The starting design was an antibody Fv modelled against the death effector domain (DED) of CASP8 and FADD-like apoptosis regulator from Pongo abelii, where it sat across a mostly helical surface.

Target sequence: DYRVLMAEIGEDLDKSDVSSLIFLMKDYMGRGKISKEKSFLDLVVELEKLNLVAPDQLDLLEKCLKNIHRIDLKTKIQK

Starting design: VH: QITLKESGPTLVKPTQTLTLTCTFSGFSLTPGGGSVSWIRQPPGKALEWLASIDAKDRKLYNPSLKSRLTVTKDTSKNQVVLTMTNMDPVDTATYYCAREMLIGFDYWGQGTLVTVSS VL: DIQMTQSPSSLSTSVGDRVTITCRASQDIRDELAWYQQKPGKAPKLLIYDASKLASGVASRFSGSGSGTDFTFTISSLQPEDVATYFCQQQYDYPLTFGQGTKLEIK

In silico complex, binder last:
Amino acid sequence: DYRVLMAEIGEDLDKSDVSSLIFLMKDYMGRGKISKEKSFLDLVVELEKLNLVAPDQLDLLEKCLKNIHRIDLKTKIQK
Amino acid sequence: QITLKESGPTLVKPTQTLTLTCTFSGFSLTPGGGSVSWIRQPPGKALEWLASIDAKDRKLYNPSLKSRLTVTKDTSKNQVVLTMTNMDPVDTATYYCAREMLIGFDYWGQGTLVTVSS
Amino acid sequence: DIQMTQSPSSLSTSVGDRVTITCRASQDIRDELAWYQQKPGKAPKLLIYDASKLASGVASRFSGSGSGTDFTFTISSLQPEDVATYFCQQQYDYPLTFGQGTKLEIK
């Protein structure tokens, strides 16, 4: 289930990981909504609003998780 | 100006341990700012990725060599160190360190040839 | 592991000619493919990322295309300074893997 998957990924990311993801995704999201204080789930909601993340569209998230060396989480998405 | 440079022995005997140091400048390892990777190229053969390490000390290893590889870093010296145990003549190669970014390996060291022979 | 197969292994052509090199992945890697140039005795240089995007400072005569398993690298008009070996590399999954390279020479 997509929503359970996002919640599980969020539980496994620390605050600095979320900040790194926000930084990597900055060029896709525009400037006004980017904050280090957002949770992973808040980030997912913003990406969904921008049509960058969907149940059948997770490639951007996978690329970024790979870049921060969370291959375990990328693999979890691919399953 | 971003640079990376490999240093270490150029001749190693079979069974010995190879230790290579990558010293880099013009950037520092920062969260979300990529990683430093080791890649080797045996003479006349394809490049082979060995290991990567990022700012958070998250390490990735080529599974075919994982038991023989250790990568560590010293952030204060802008250094990444590769250790490879039980060297064999088939490990003769040019060893590179490179910066790994979302777009790929954008900066490479000049490489160092390591020969493994008696 | 994802196997990357390049063709041809070597190529000899004339200044001004169009050069085409291909790379095939053993499985779908989406667009996560880079191309590098390596001159003798020098470090590789990144030319193309995400299959088709030109790296900063790279001449516009270099281009890339493809997605999935089949990728093409093109030099629109060969220049003398383009003599080098060219490699593809997939970034889809670890271990990261490279093609065996294509050596480009001028007649």

Binder residues carry the prefix H: (heavy chain) or L: (light chain), and target residues have none. Numbering is sequential along each chain and follows no antibody scheme.

In CDR-H2, H:K56 formed salt bridges with D14 and D17, H:R58 linked D17 to the I68–R70 segment, and H:D54 and H:L60 lay against H69. CDR-H1 hydrogen-bonded to S20 and H69, while H:L102 of CDR-H3 rested on K63 and N67. The light chain paired charges with E62, K63, K66 and K74. All structures and outcomes here were computed, and none was measured in an experiment. Each variant was compared with the parent sequence, meaning the best design at that point.

The first variant combined H:P31T, H:G33A and H:M101I, and its predicted effect was neutral. H:T31 only grazed S20, as the proline had, and H:A33 found no lasting partner. In CDR-H3, H:I101 gained a backbone hydrogen bond to N67, but the set brought no net benefit and was not kept.

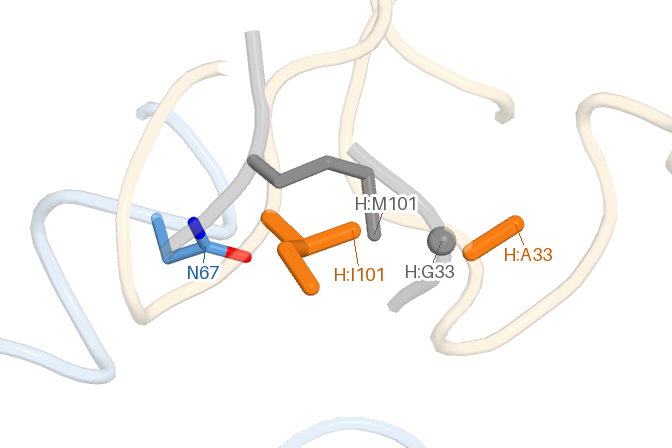
H:M101I and H:G33A are shown with N67, with old side chains in gray, new ones in orange and target residues in blue. The close-ups each come from a single predicted structure, whose polar contacts are dashed; the text counts only contacts that most of the models share.

H:R58N came out behind in the prediction. Asparagine preserved the hydrogen bonds to the I68 backbone and H69, but gave up the salt bridge to D17 and the packing on R70. Nearby, H:K56 lost its hydrogen bond to S16. Arginine's reach and charge were probably worth more than relief from its proximity to the positive R70.

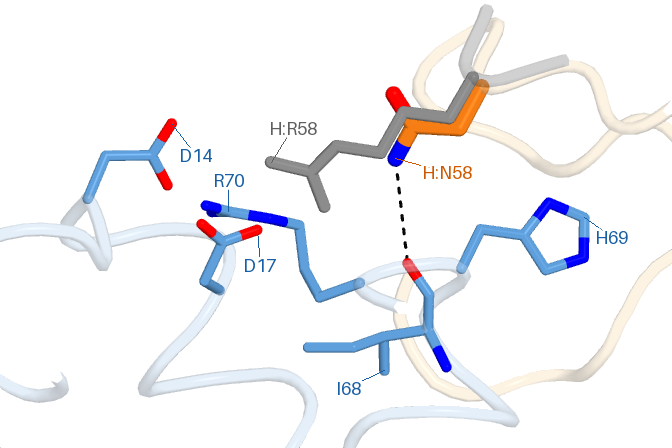
H:R58N is shown with D14, D17, I68, H69 and R70.

Together, H:P31L, H:K59N and L:D50Q left the prediction about level. H:L31 packed against S16, H:N59 lost a marginal contact with H69, and L:Q50 only brushed Y28 and K63. These positions lay at the fringe of the parent's interface, which may explain the tolerance.

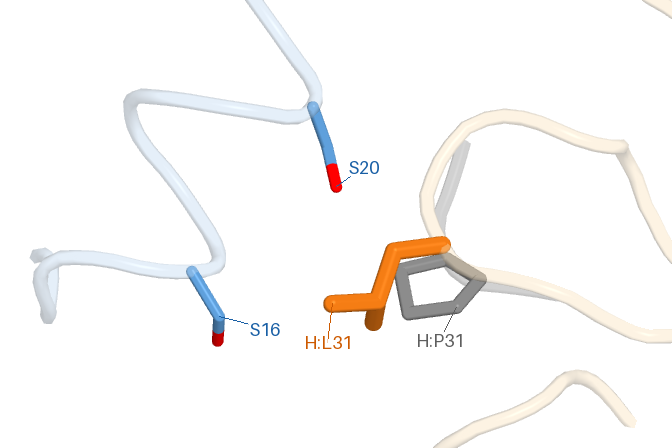
H:P31L is shown with S16 and S20.

L:Y92D, in CDR-L3, was computed to be slightly unfavorable. The backbone hydrogen bond to K74 survived and another formed to K66, but the tyrosine's bond to Q78 disappeared. L:R30 gained a salt bridge with D59 while also coming near the like charge of K74. These mixed changes offered no single cause for the small loss.

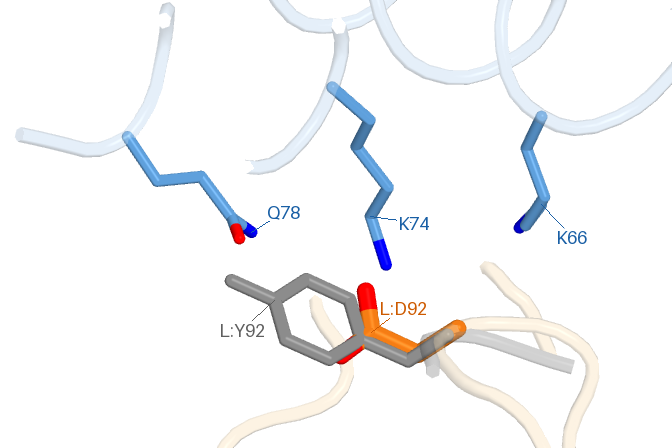
L:Y92D is shown with K66, K74 and Q78.

H:I53S made no appreciable difference to the prediction. Both side chains had only glancing contact with H69. Elsewhere, CDR-H3 gained packing on F23, L24 and Y28, while contacts with N67, I71 and Q78 were lost, so the changes may have cancelled.

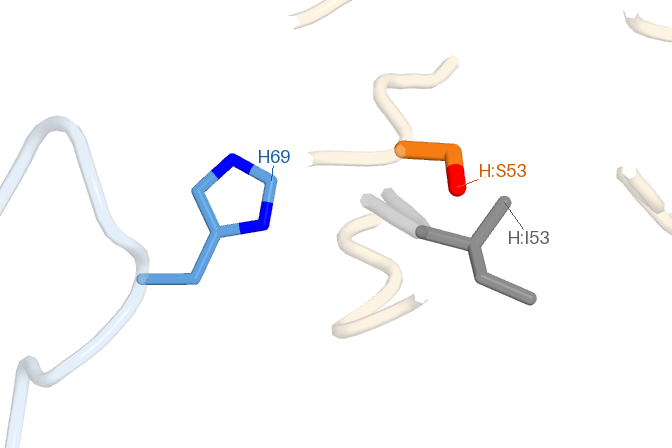
H:I53S is shown with H69.

The variant carrying H:P31N, H:S52H and H:R58S was a far poorer predicted binder. It could not be placed reliably on the target, so its new contacts were unknown. Loss of the arginine that joined D17 to the H69 loop was a plausible cause, although the edits at H:P31 and H:S52 could also have contributed.

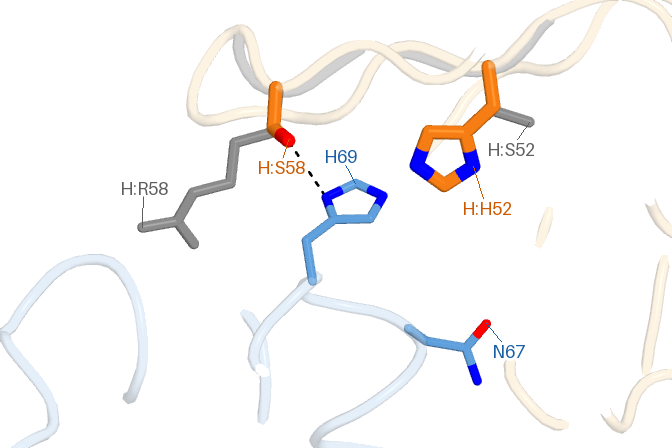
H:R58S and H:S52H are shown with N67 and H69, with the old binder laid onto the new pose.

For H:R58T with L:D31E and L:Q91E, the predicted effect was strongly negative, and no dependable binding arrangement emerged. In the parent sequence, L:D31 had paired with K63 and the L:Q91 backbone had bonded to K66. Removal of H:R58 was again a suspect, but its share could not be separated from that of the light-chain edits.

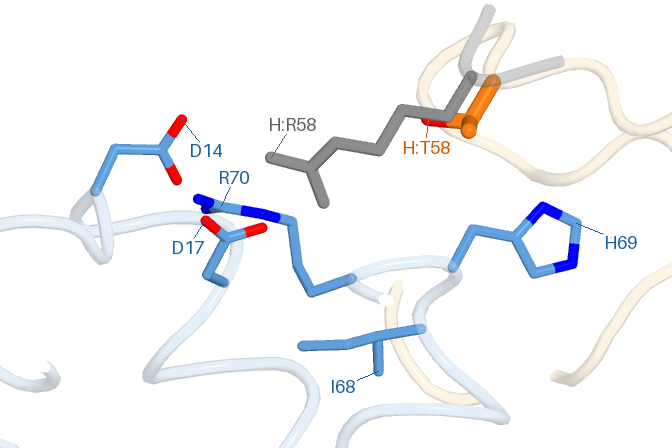
H:R58T is shown with D14, D17, I68, H69 and R70.

H:S35N, in CDR-H1, was computed to be neutral. The longer amide kept the hydrogen bond to H69, packed on that residue and reached the N67 backbone. Those gains were perhaps offset by the loss of H:D54 packing on H69 and of the salt bridge between L:E32 and K66.

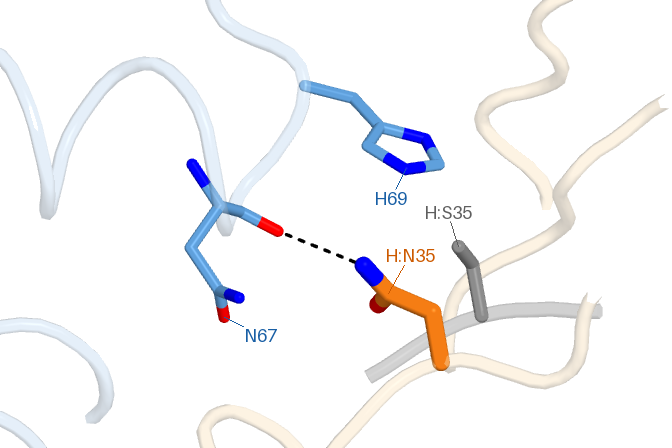
H:S35N is shown with N67 and H69.

L:Y92E came out even with the parent sequence in the prediction. Glutamate retained the hydrogen bond to Q78 that aspartate had lost and added a salt bridge to K74, but it also sat near the negative E62. Meanwhile, L:E32 replaced L:D31 as the partner of K63. On this surface of mixed charge, attraction and repulsion may have balanced.

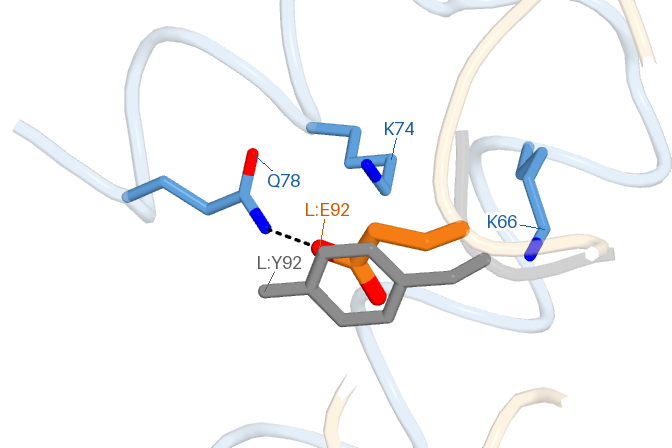
L:Y92E is shown with K66, K74 and Q78.

With L:R30N, predicted binding was essentially unchanged. The CDR-L1 arginine had packed on D59 and formed a salt bridge with E62, whereas asparagine scarcely reached D59. That ion pair therefore appeared dispensable, as solvent-exposed ones often are.

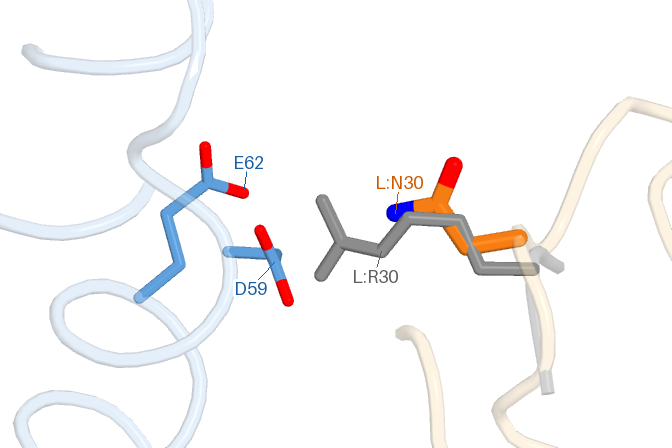
L:R30N is shown with D59 and E62.

H:G32Y was neither a better nor a poorer predicted binder. Tyrosine exchanged the glycine's backbone hydrogen bond to S20 for packing on S19 and F23, and the H:P31 backbone took over the S20 bond. H:L102 reached Y28, while L:E32 lost its salt bridge to K66. The site seemed to have room for a large side chain, though this one brought no advantage.

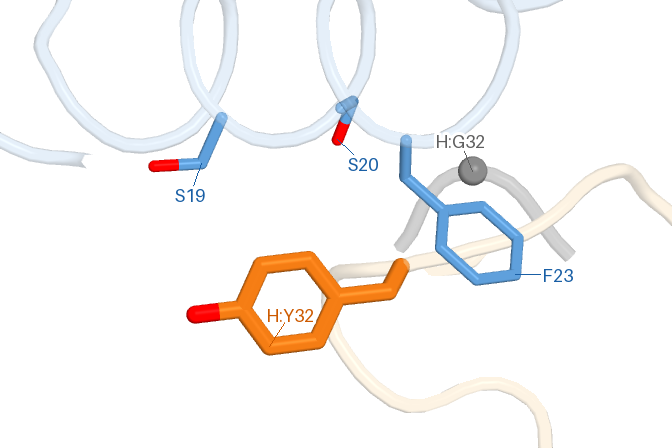
H:G32Y is shown with S19, S20 and F23.

The combination of H:K56Q, L:R30Y and L:Y92N fell far behind in the prediction, and its placement on the target was uncertain. The edits removed the lysine that had engaged D14, S16 and D17, along with the side chains contacting E62 and Q78. Other substitutions at both light-chain positions had cost little or nothing, which pointed toward H:K56Q, but that edit was not tested alone.

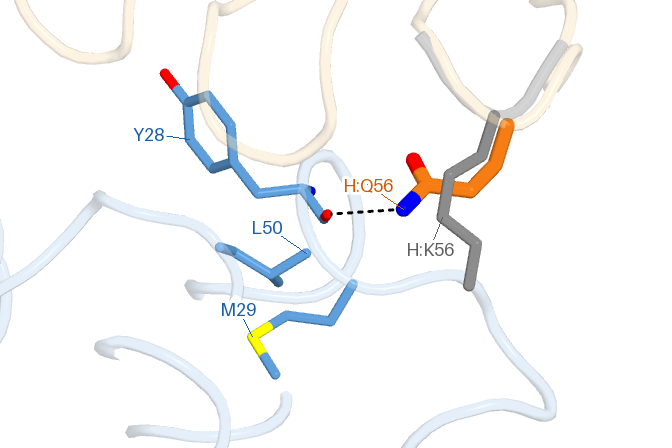
H:K56Q is shown with target residues Y28, M29 and L50, with the old binder laid onto the new pose.

L:Y92L was computed to be favorable and became the parent sequence. Leucine kept the backbone hydrogen bond to K74 and lost the bond to Q78, so the contacts did not explain the gain. One possibility is that an uncharged aliphatic side chain suited this part of CDR-L3 better than tyrosine or the acids.

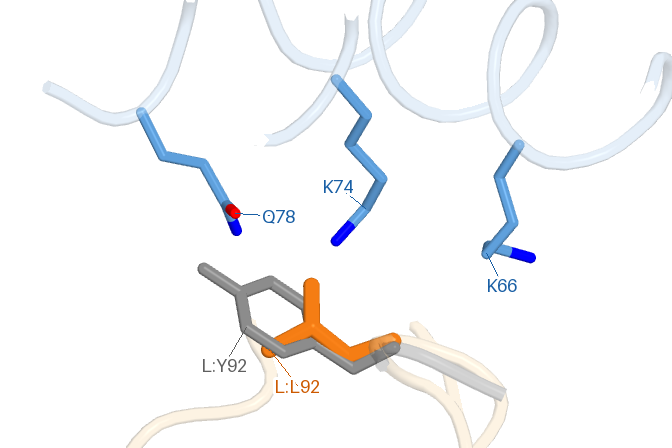
L:Y92L is shown with K66, K74 and Q78.

H:G32Y, repeated on the parent sequence containing L:L92, again had a neutral predicted effect. The ring lay against F23, as did H:M101, and the backbone bond to S20 passed to H:G33. H:R99 also came close to the positive K26, which may have offset the added packing.

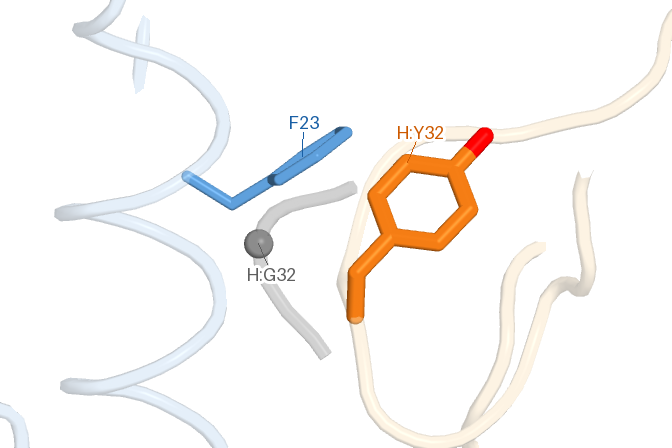
H:G32Y is shown with F23, with the old binder laid onto the new pose.

H:G32L came out slightly ahead in the prediction and was carried forward. Leucine likewise traded the S20 bond for contact with F23. H:M101 settled against F23 and L24 and made a backbone hydrogen bond to N67, while L:R30 lost its packing on D59. Because tyrosine had also reached F23 without benefit, the small gain may have reflected how leucine and H:M101 fitted this hydrophobic patch together.

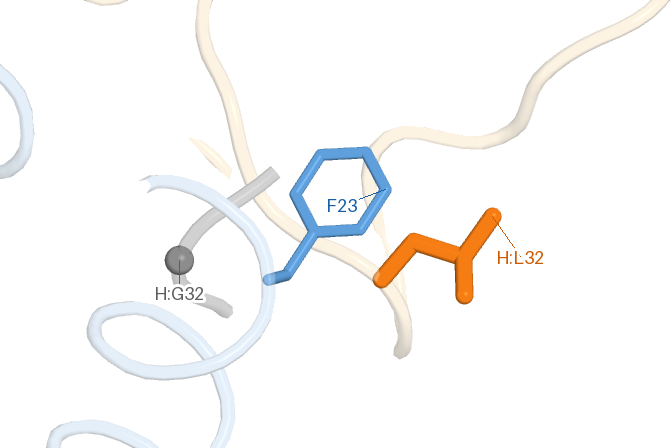
H:G32L is shown with F23, with the old binder laid onto the new pose.

The predicted effect of H:R58L was strongly negative, and the Fv no longer had a well-defined position on the target. Here the large loss could be assigned to a single edit. A leucine side chain can neither pair with D17 nor donate a hydrogen bond to the I68 backbone. Asparagine had kept the latter bond, which may be why it cost less.

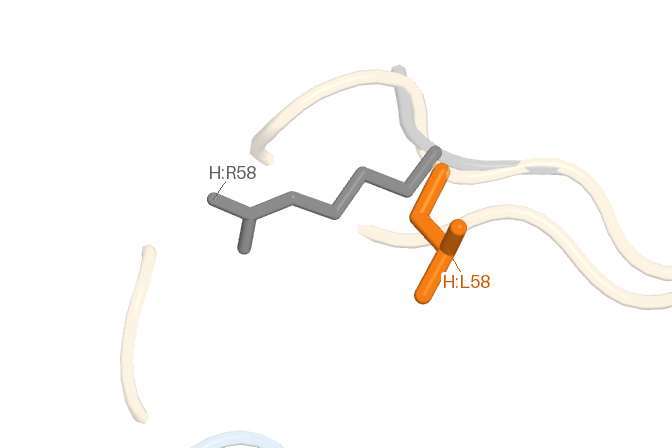
H:R58L is shown with the old binder laid onto the new pose and no target residue near enough to be drawn.

H:G33N, H:I53S and L:L92I together gave a better predicted binder, and all three entered the parent sequence. Their own contacts changed little: H:N33 skimmed F23, H:S53 skimmed H69, and L:I92 kept the backbone bond to K74. Around them, H:S35 gained hydrogen bonds to N67 and H:D54 packed on I68, while H:R58 lost packing on H69 and R70 and H:M101 lost its N67 bond. The benefit may have come from an adjustment of the loops. No single edit could be credited, and H:I53S alone had earlier been neutral.

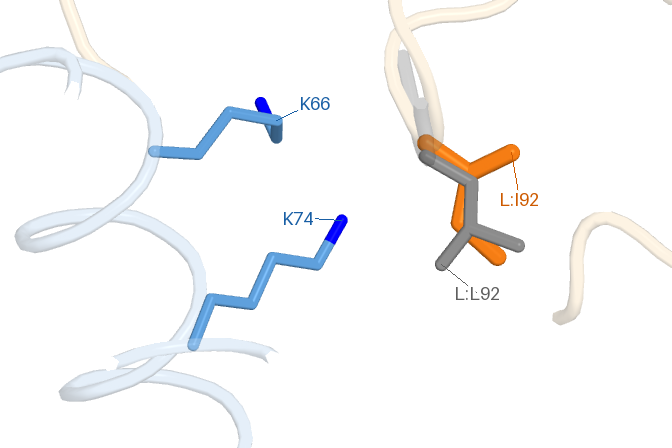
L:L92I is shown with K66 and K74.

H:D54N was computed to be highly unfavorable. Aspartate had packed on I68 and H69, whereas asparagine stayed on H69 and hydrogen-bonded to the I68 backbone. H:S35 switched its bonding from N67 to H69, and H:R58 shifted its packing from I68 to H69. The negative charge may have helped organize a loop that also carried H:K56 and H:R58, although the contacts alone did not account for so large a loss.

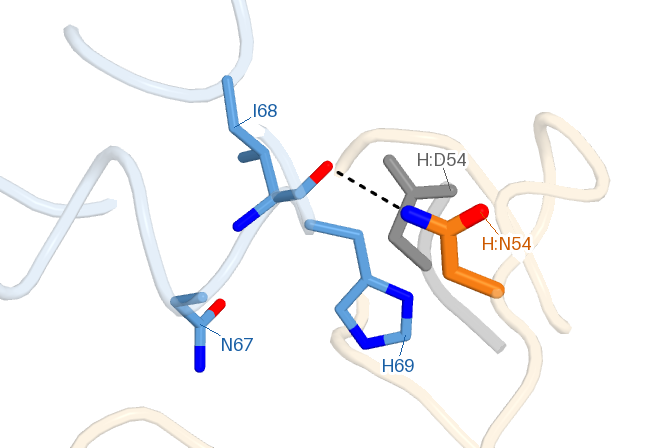
H:D54N is shown with N67, I68 and H69.

For H:L60V, the predicted effect was slightly positive, and the edit was kept. Valine still packed on H69, and L:Y94 now both packed on and hydrogen-bonded to that histidine. The shorter side chain probably made room for the light-chain tyrosine.

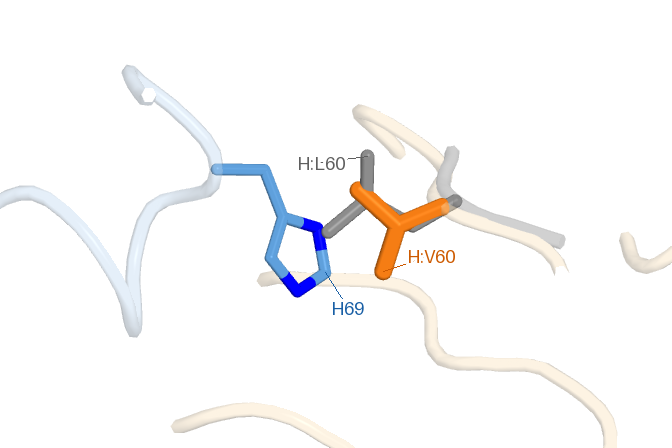
H:L60V is shown with H69.

The best design overall carried H:G32L, H:G33N, H:I53S, H:L60V and L:Y92I relative to the start. It was a far better predicted binder than the starting design, and its interface was modelled with confidence.

Final design: VH: QITLKESGPTLVKPTQTLTLTCTFSGFSLTPLNGSVSWIRQPPGKALEWLASSDAKDRKVYNPSLKSRLTVTKDTSKNQVVLTMTNMDPVDTATYYCAREMLIGFDYWGQGTLVTVSS VL: DIQMTQSPSSLSTSVGDRVTITCRASQDIRDELAWYQQKPGKAPKLLIYDASKLASGVASRFSGSGSGTDFTFTISSLQPEDVATYFCQQQIDYPLTFGQGTKLEIK

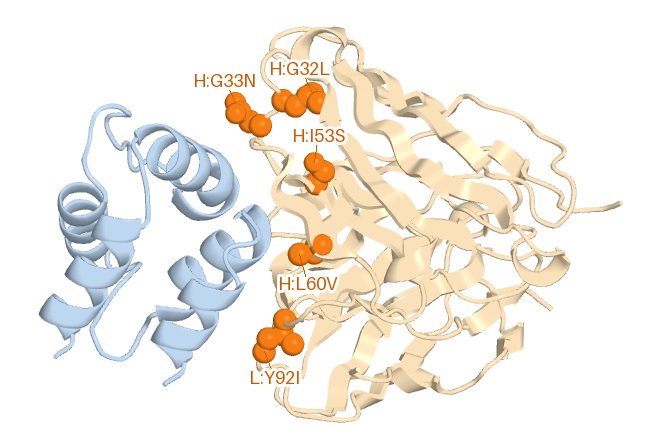
The whole final complex is shown with the target in pale blue, the binder in pale orange and the side chains that differ from the start as orange spheres.

The predictions favored a binder anchored by a charged CDR-H2 spanning the acidic D14 and D17 and the I68–R70 segment. Single edits supported arginine at H:58 and aspartate at H:54, while the case for lysine at H:56 rested on its salt bridges and a combined variant. Around H69, a compact hydrophobic residue at H:60 was slightly preferred, with H:S52 and L:Y94 supplying hydrogen bonds and H:S35 holding nearby N67.

On the patch formed by F23, L24 and Y28, the best model placed the hydrophobic H:M101, H:L102 and H:I103. Leucine at H:32 helped slightly where tyrosine did not. Acidic residues met the target's lysines, with L:E32 and L:D50 at K63, H:E100 at K66 and L:D93 at K74, though none of these was tested alone. At L:92, which held K74 through its backbone, the predictions favored an aliphatic side chain, and added negative charge was neutral or slightly harmful. Above all, they argued against replacing H:R58, neutralizing H:D54 even with a similarly shaped amide and, less certainly, removing the charge of H:K56.